# Reshaping a minibinder against a DUF3562 domain-containing protein

A methionine, flexible and nonpolar, sits among the charged side chains of a helical site on the target, a DUF3562 domain-containing protein.

Target sequence: MTYEEYLDEVTTLMTEKFDLSDADAIKYVMRAQAEDFFTLHDDIPAMRTQERAEQDALTIYGQRNKSRGHTPPSRSRPVRK

Starting binder, 67 residues: SERLIRRFVRRVMFRLVPYLGIKPEEYEELYRIGVRIARENARKYSLSFIAYLIRERLKMILKRRRQ

In silico complex, binder last:
Amino acid sequence: MTYEEYLDEVTTLMTEKFDLSDADAIKYVMRAQAEDFFTLHDDIPAMRTQERAEQDALTIYGQRNKSRGHTPPSRSRPVRK
Amino acid sequence: SERLIRRFVRRVMFRLVPYLGIKPEEYEELYRIGVRIARENARKYSLSFIAYLIRERLKMILKRRRQ
């Protein structure tokens, strides 16, 4: 499953499982993408599975109102030289 | 079919969002432009070439808007 197919599958699952319009599901997936939710998925093909797509749809839906610029706590700050 | 075209363009858009810096409020309009390009060219060109056409058109549109 390609990266594009994976994000499309997550979007489709969100419309099916949560009765979302295509526009709303796309909005949530795009916000997750902008917040680096899918960065490892792009790099690691093994993360692009149907089972993980179902889990990600649930996670993104659960976080849909929290994604407006809210940064998760980091255990360490980025190291800069 | 129309459903396949829309799914194809949605997939293309997900690659283009980070590449072109497409914002959520811009998505719907750019998606519709992409669908139009795909619909007009689906009988003439491969999906790979159509994805290229969509990328170049949206890149030009965004460049002009962000001057």

The binder's first two helices met that methionine, Met30, while arginines on the first helix paired with target acids, including Asp8. All structures and shifts in binding came from computation, with none measured. Each step mutated the incumbent, the best binder so far.

## The first helix and the start of the second

The first step, Phe14Glu, replaced a ring that lay against target Leu7, Asp8 and Val29, at a position with a backbone hydrogen bond to target Gln33. It was predicted to diminish binding. No reliable pose emerged, plausibly because a carboxylate suits neither nonpolar neighbours nor a nearby aspartate.

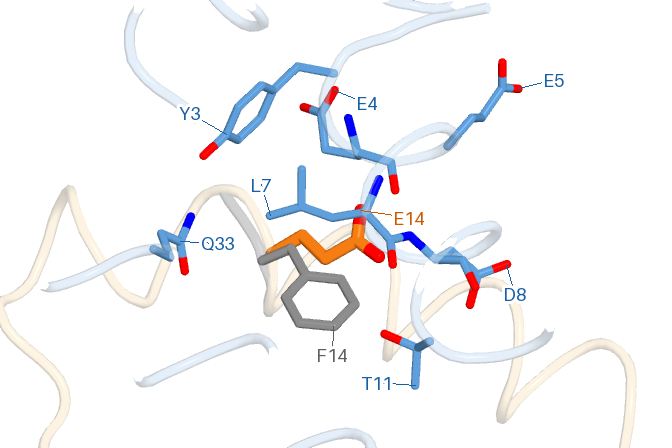
Phe14Glu overlaid on the incumbent's pose, with the old side chain gray, the new one orange, and target residues including Leu7, Asp8 and Gln33 blue. Throughout, dashed lines are the polar contacts of just the one model drawn; a bond that most other predictions lack is treated as absent in the text.

Pro24Glu and Arg55Glu came together; the proline had grazed target Met30, while the arginine, on the third helix, had no lasting contact. The pair boosted predicted binding and was carried forward. Glu24 lay against target Lys27 and formed a salt bridge with target Arg31, and binder Arg10 gained a hydrogen bond to the backbone of target Asp8. Glu55 stayed clear of the target, so charge pairing at 24 is a tempting explanation, although neither mutation was tested alone.

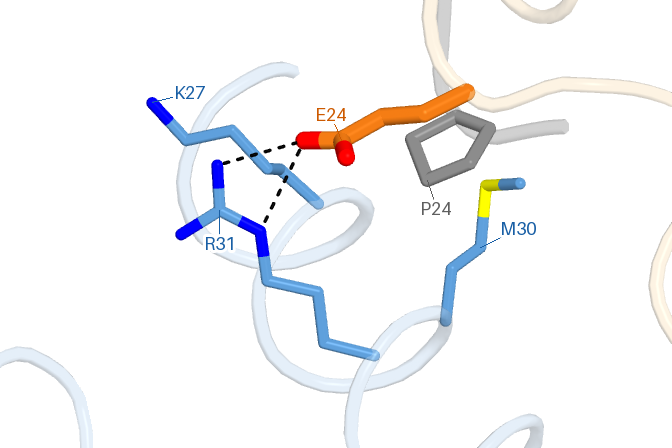
Pro24Glu beside target Lys27, Met30 and Arg31.

Arg11Pro removed a first-helix side chain that rested on target Glu4, Glu5 and Asp8. Binding was predicted to diminish. The variant could not be placed with confidence, perhaps because proline, which lacks a backbone hydrogen-bond donor, strained the helix in this sequence.

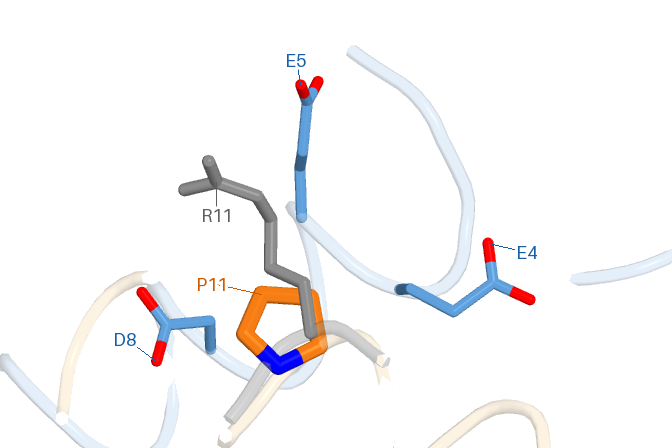
Arg11Pro beside target Glu4, Glu5 and Asp8.

The next step combined Arg11Pro with Arg3Tyr, Val17Gly and Lys23Arg. Arg11 touched the same acids, Val17 leaned on target Met30, loop residue Lys23 brushed it, and Arg3 had no stable partner. This combination was predicted to boost binding, and all four entered the incumbent. Pro11 sat against target Glu4 and Asp8, the other three held no contacts, and binder Arg6 and Arg10 gained salt bridges to target Asp22. The helix may have settled differently, but no single mutation can take the credit.

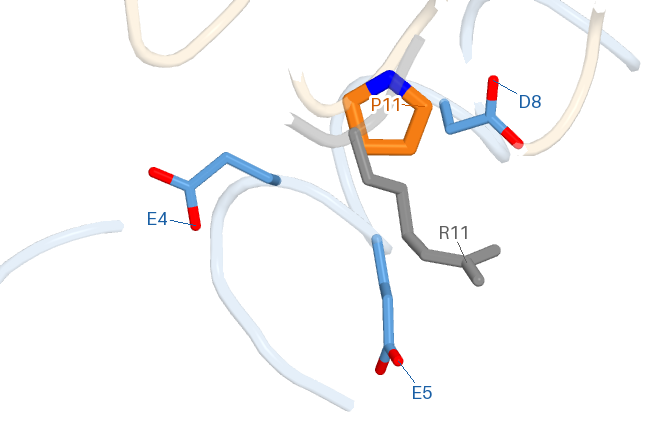
Arg11Pro within the combined variant, near target Glu4, Glu5 and Asp8.

## The middle of the second helix

Tyr27Leu and Tyr31Arg exchanged two rings: Tyr27 touched target Met30, while Tyr31 covered target Ile26 and hydrogen-bonded to target Asp22. Predicted binding diminished sharply. Leu27 reached target Lys27 and Met30, and Arg31 paired with target Asp22, but binder Arg6 and Arg7 lost their salt bridges. One new charge pair apparently could not repay the losses.

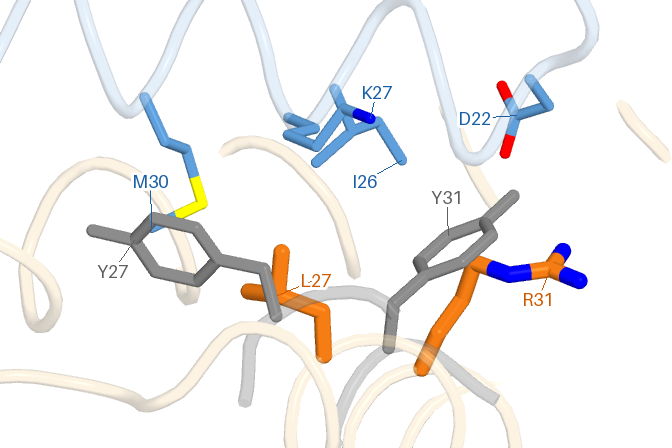
Tyr31Arg and Tyr27Leu with target Asp22, Ile26, Lys27 and Met30.

Arg32Asn shortened a residue that only skimmed target Ala23. The mutation was predicted to diminish binding. Asn32 held no contact, and binder Arg6 lost its salt bridge to target Asp22, suggesting an indirect effect.

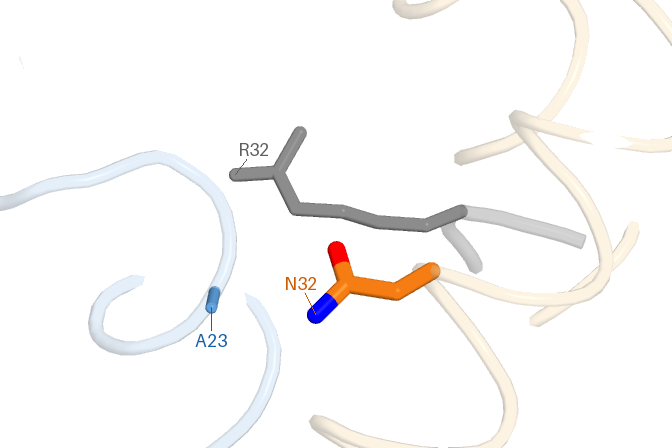
Arg32Asn near target Ala23.

## The contact face of the first helix

Pro11Asn and Phe14Thr altered the proline on target Glu4 and Asp8 and the ring on target Leu7, Asp8, Val29 and Met30. Together they greatly diminished computed binding. There was no dependable pose; losing the ring is a likely cause, though Asn11 may have contributed.

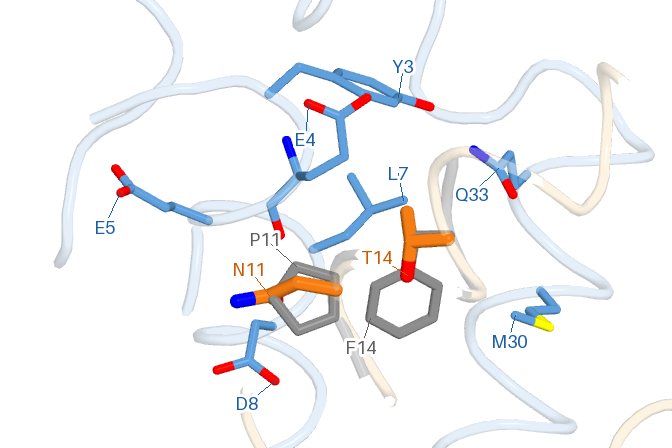
Phe14Thr and Pro11Asn overlaid on the incumbent's pose, near target Glu4, Leu7, Asp8 and Met30.

Arg6Ala removed a salt bridge to target Asp22, while Pro11Lys replaced the proline beside target Glu4 and Asp8. The prediction was for diminished binding. Lys11 touched target Glu4, Glu5 and Asp8 without forming a salt bridge, Ala6 had no partner, and binder Tyr31 let go of target Asp22. Loosening around that aspartate may have been the cost.

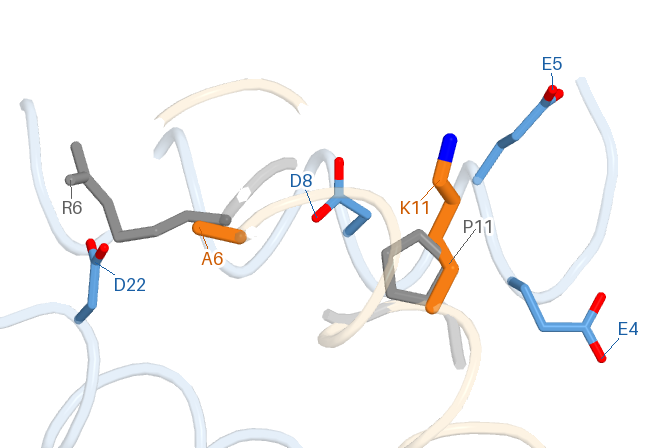
Pro11Lys and Arg6Ala with target Glu4, Glu5, Asp8 and Asp22.

Arg6Lys, Met13Val, Pro18Leu and Tyr31Asp arrived together. Arg6 and Tyr31 had held target Asp22, Met13 had touched target Met30, and Pro18 had met target Gln33. Binding was expected to diminish steeply. No pose was convincing. Asp31 might repel target Asp22, but four simultaneous mutations obscure the cause.

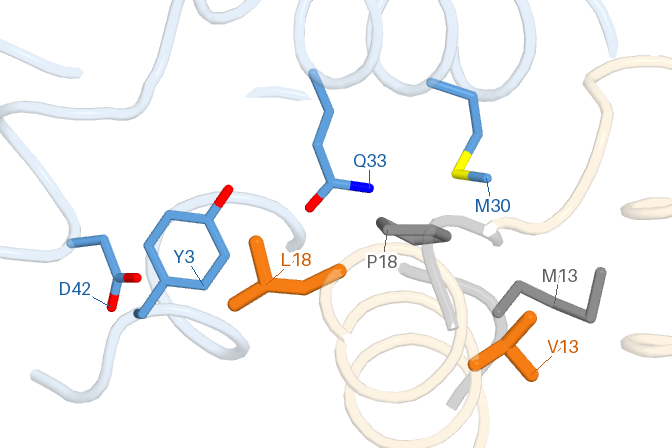
Pro18Leu and Met13Val with target Tyr3, Met30, Gln33 and Asp42.

Phe14Trp enlarged the ring lodged among target Leu7, Val29 and Met30. This was predicted to diminish binding severely. The binder found no reliable placement, suggesting that the bulkier indole did not fit the space phenylalanine occupied.

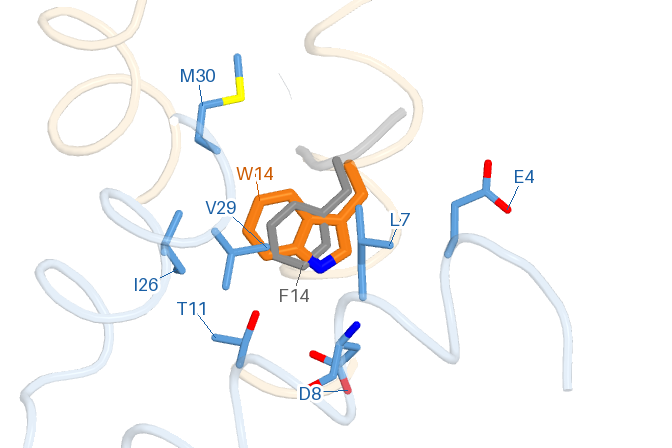
Phe14Trp among target Leu7, Asp8, Ile26, Val29 and Met30.

## The glutamates of the second helix

Glu28Trp put a large aromatic group where glutamate had touched target Ala23. Modelled binding diminished. Trp28 spread across target Asp22, Ala23 and Ile26, while binder Tyr31 lost its hydrogen bond and packing with that aspartate. The added surface seems to have displaced a more useful interaction.

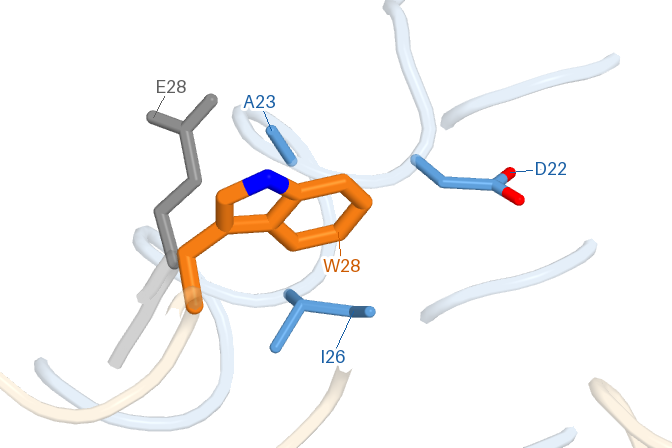
Glu28Trp beside target Asp22, Ala23 and Ile26.

Glu24Leu removed the acid that lay along target Lys27 and paired with target Arg31. It was predicted to diminish binding. Leucine touched target Met30 and Arg31, but nonpolar contact probably could not replace the salt bridge on this basic patch.

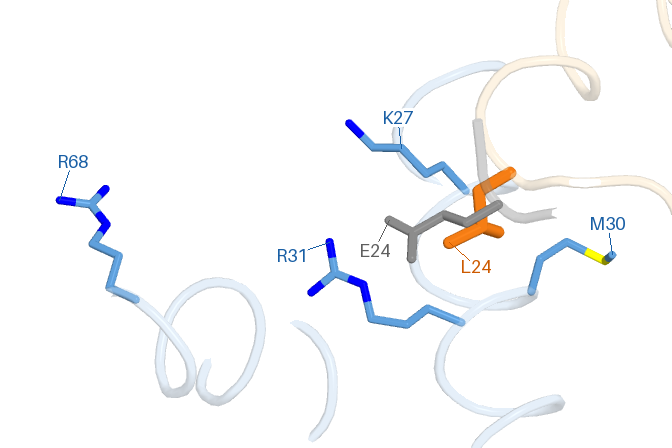
Glu24Leu with target Lys27, Met30, Arg31 and Arg68.

## The end of the first helix and its loop

Phe14Ala cut the ring on target Leu7, Asp8, Val29 and Met30 back to a methyl group. Predicted binding was greatly diminished, and no trustworthy pose remained. With glutamate, threonine and tryptophan also disfavored, this position appeared to need both phenylalanine's size and its nonpolar character.

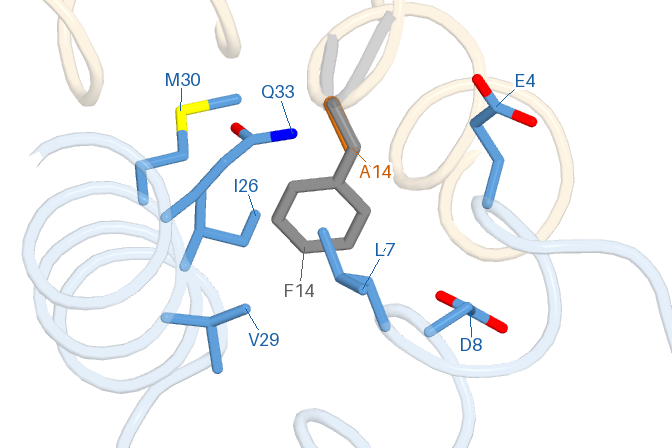
Phe14Ala overlaid on the incumbent's pose, near target Leu7, Val29 and Met30.

Gly21Lys added a side chain at a loop position with no persistent target contact. The mutation was predicted to boost binding strongly and joined the incumbent. Lys21 also stayed off the target, but binder Tyr27 gained contacts with target Lys27 and Arg31, while binder Glu28 drew near the like-charged target Asp24. Replacing glycine may have stiffened the loop, though the contacts do not explain so large a gain.

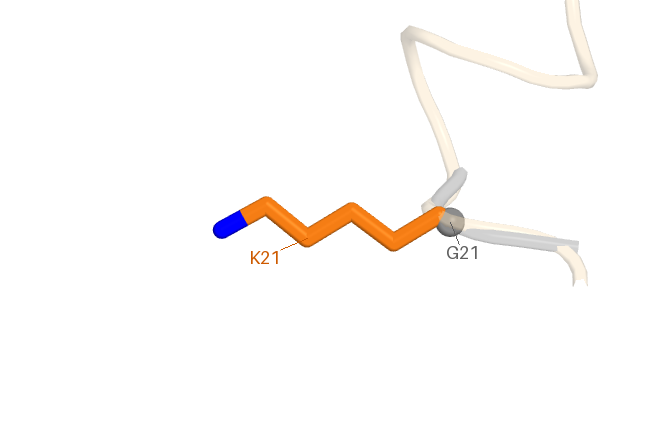
Gly21Lys, with no target residue near enough to be drawn.

## The residues around target Asp8 and Asp22

Arg10Lys kept the charge of a residue that bridged target Asp8 and Asp22, lay on target Thr11 and Ile26, and hydrogen-bonded to target Thr12 and the Asp8 backbone. Binding was predicted to diminish markedly. Lysine retained the packing and the Asp8 salt bridge but lost the other bridge and both hydrogen bonds. Its single amino group presumably could not serve as many partners as arginine's branched guanidinium.

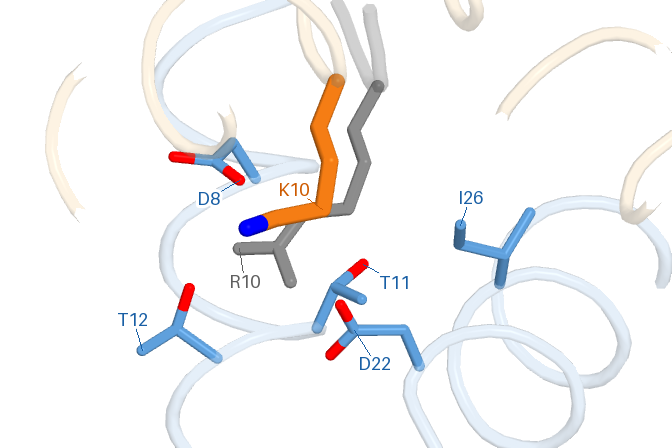
Arg10Lys with target Asp8, Thr11, Thr12, Asp22 and Ile26.

Tyr31His substituted a smaller ring for the one touching target Asp22 and Ile26. Computed binding diminished greatly. His31 made no lasting contact, probably because it lacked the reach of tyrosine and its hydroxyl.

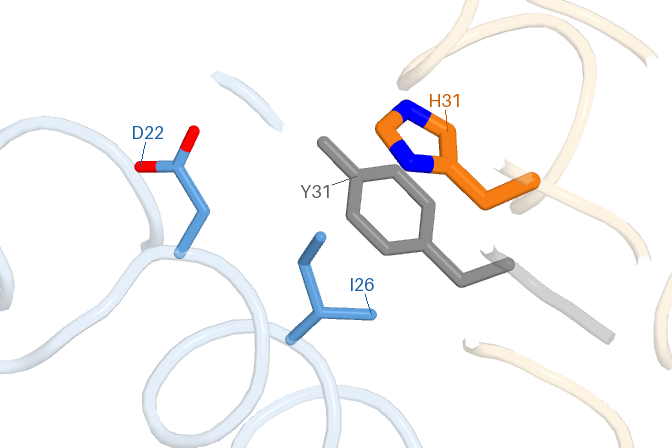
Tyr31His near target Asp22 and Ile26.

Arg6Lys and Tyr31Lys turned two partners of target Asp22 into lysines. The pair was predicted to diminish binding sharply, leaving the pose uncertain. Positive charge was apparently no substitute for the original shapes, as the earlier variant carrying Tyr31Arg had also suggested.

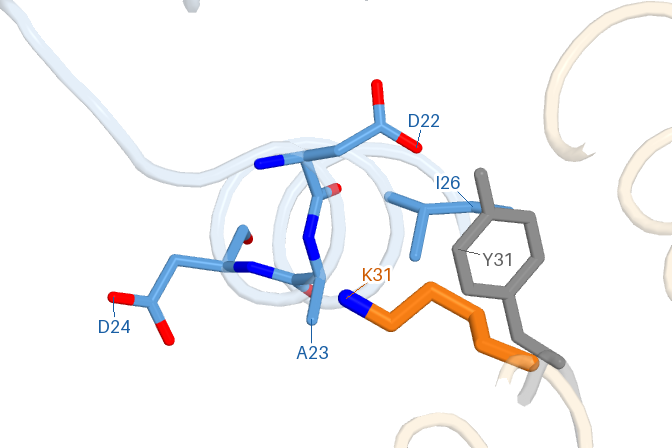
Tyr31Lys overlaid on the incumbent's pose, near target Asp22, Ala23, Asp24 and Ile26.

Arg7Met, Glu24Phe, Tyr31Phe and Arg32Pro replaced, respectively, salt bridges to target Asp8 and Arg31, a hydrogen bond to target Asp22, and a glancing contact with target Ala23. Expected binding diminished heavily. The complex had no well-defined arrangement; lost polar contacts and a proline inside the second helix could each have contributed.

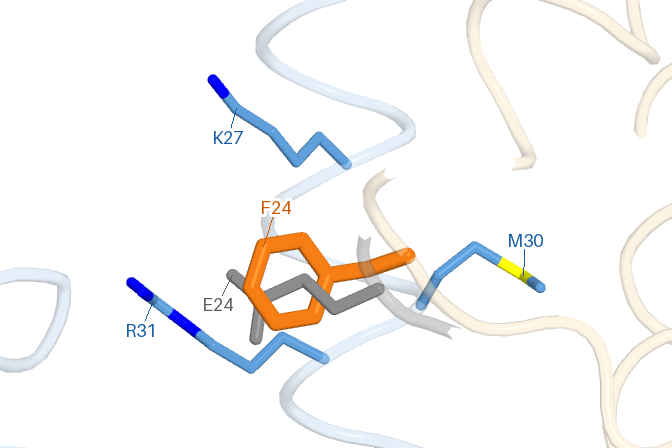
Glu24Phe beside target Lys27, Met30 and Arg31.

Arg6Gln neutralized a side chain that formed a salt bridge with target Asp22. Predicted binding was essentially unchanged, and the incumbent stayed. Gln6 still touched the aspartate, and binder Arg7 gained a hydrogen bond to target Thr12, so the bridge was perhaps dispensable or compensated.

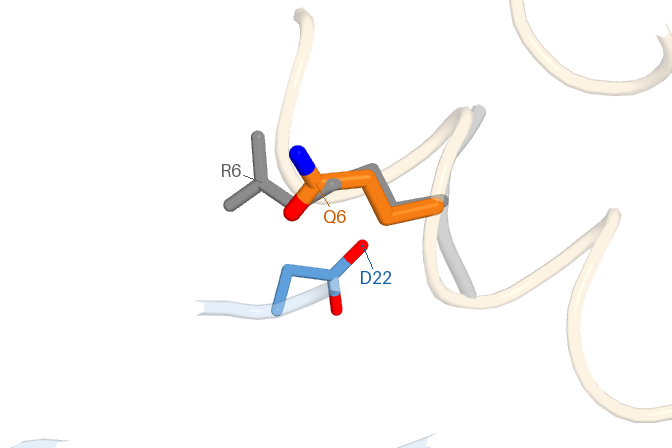
Arg6Gln beside target Asp22.

## The interface as a whole

The best design carried Arg3Tyr, Arg11Pro, Val17Gly, Gly21Lys, Lys23Arg, Pro24Glu and Arg55Glu, which together were predicted to boost binding greatly over the start.

Final sequence: SEYLIRRFVRPVMFRLGPYLKIREEEYEELYRIGVRIARENARKYSLSFIAYLIEERLKMILKRRRQ

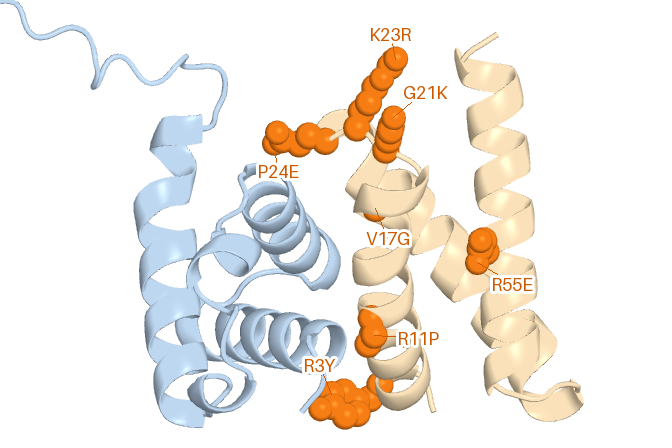
The final complex, with the target pale blue, the binder pale orange, and side chains that differ from the start as orange spheres.

The predictions favored three binder anchors: phenylalanine at 14 against target Leu7, Val29 and Met30; arginine at 10 spanning target Asp8, Thr12 and Asp22; and tyrosine at 31 reaching target Asp22 across Ile26. They also preferred glutamate at 24 facing target Arg31, and lysine over glycine at loop position 21. Binder Arg7 on target Asp8 and Tyr27 on target Met30 added contacts, though neither was mutated alone. Position 6 tolerated glutamine, while proline at 11 was accepted only alongside other mutations.

The predictions argued against resizing the anchors, even with close relatives such as tryptophan at 14, lysine at 10 or histidine at 31. They likewise disfavored shortening binder Arg32 to asparagine and trading the glutamates at 24 and 28 for hydrophobic bulk.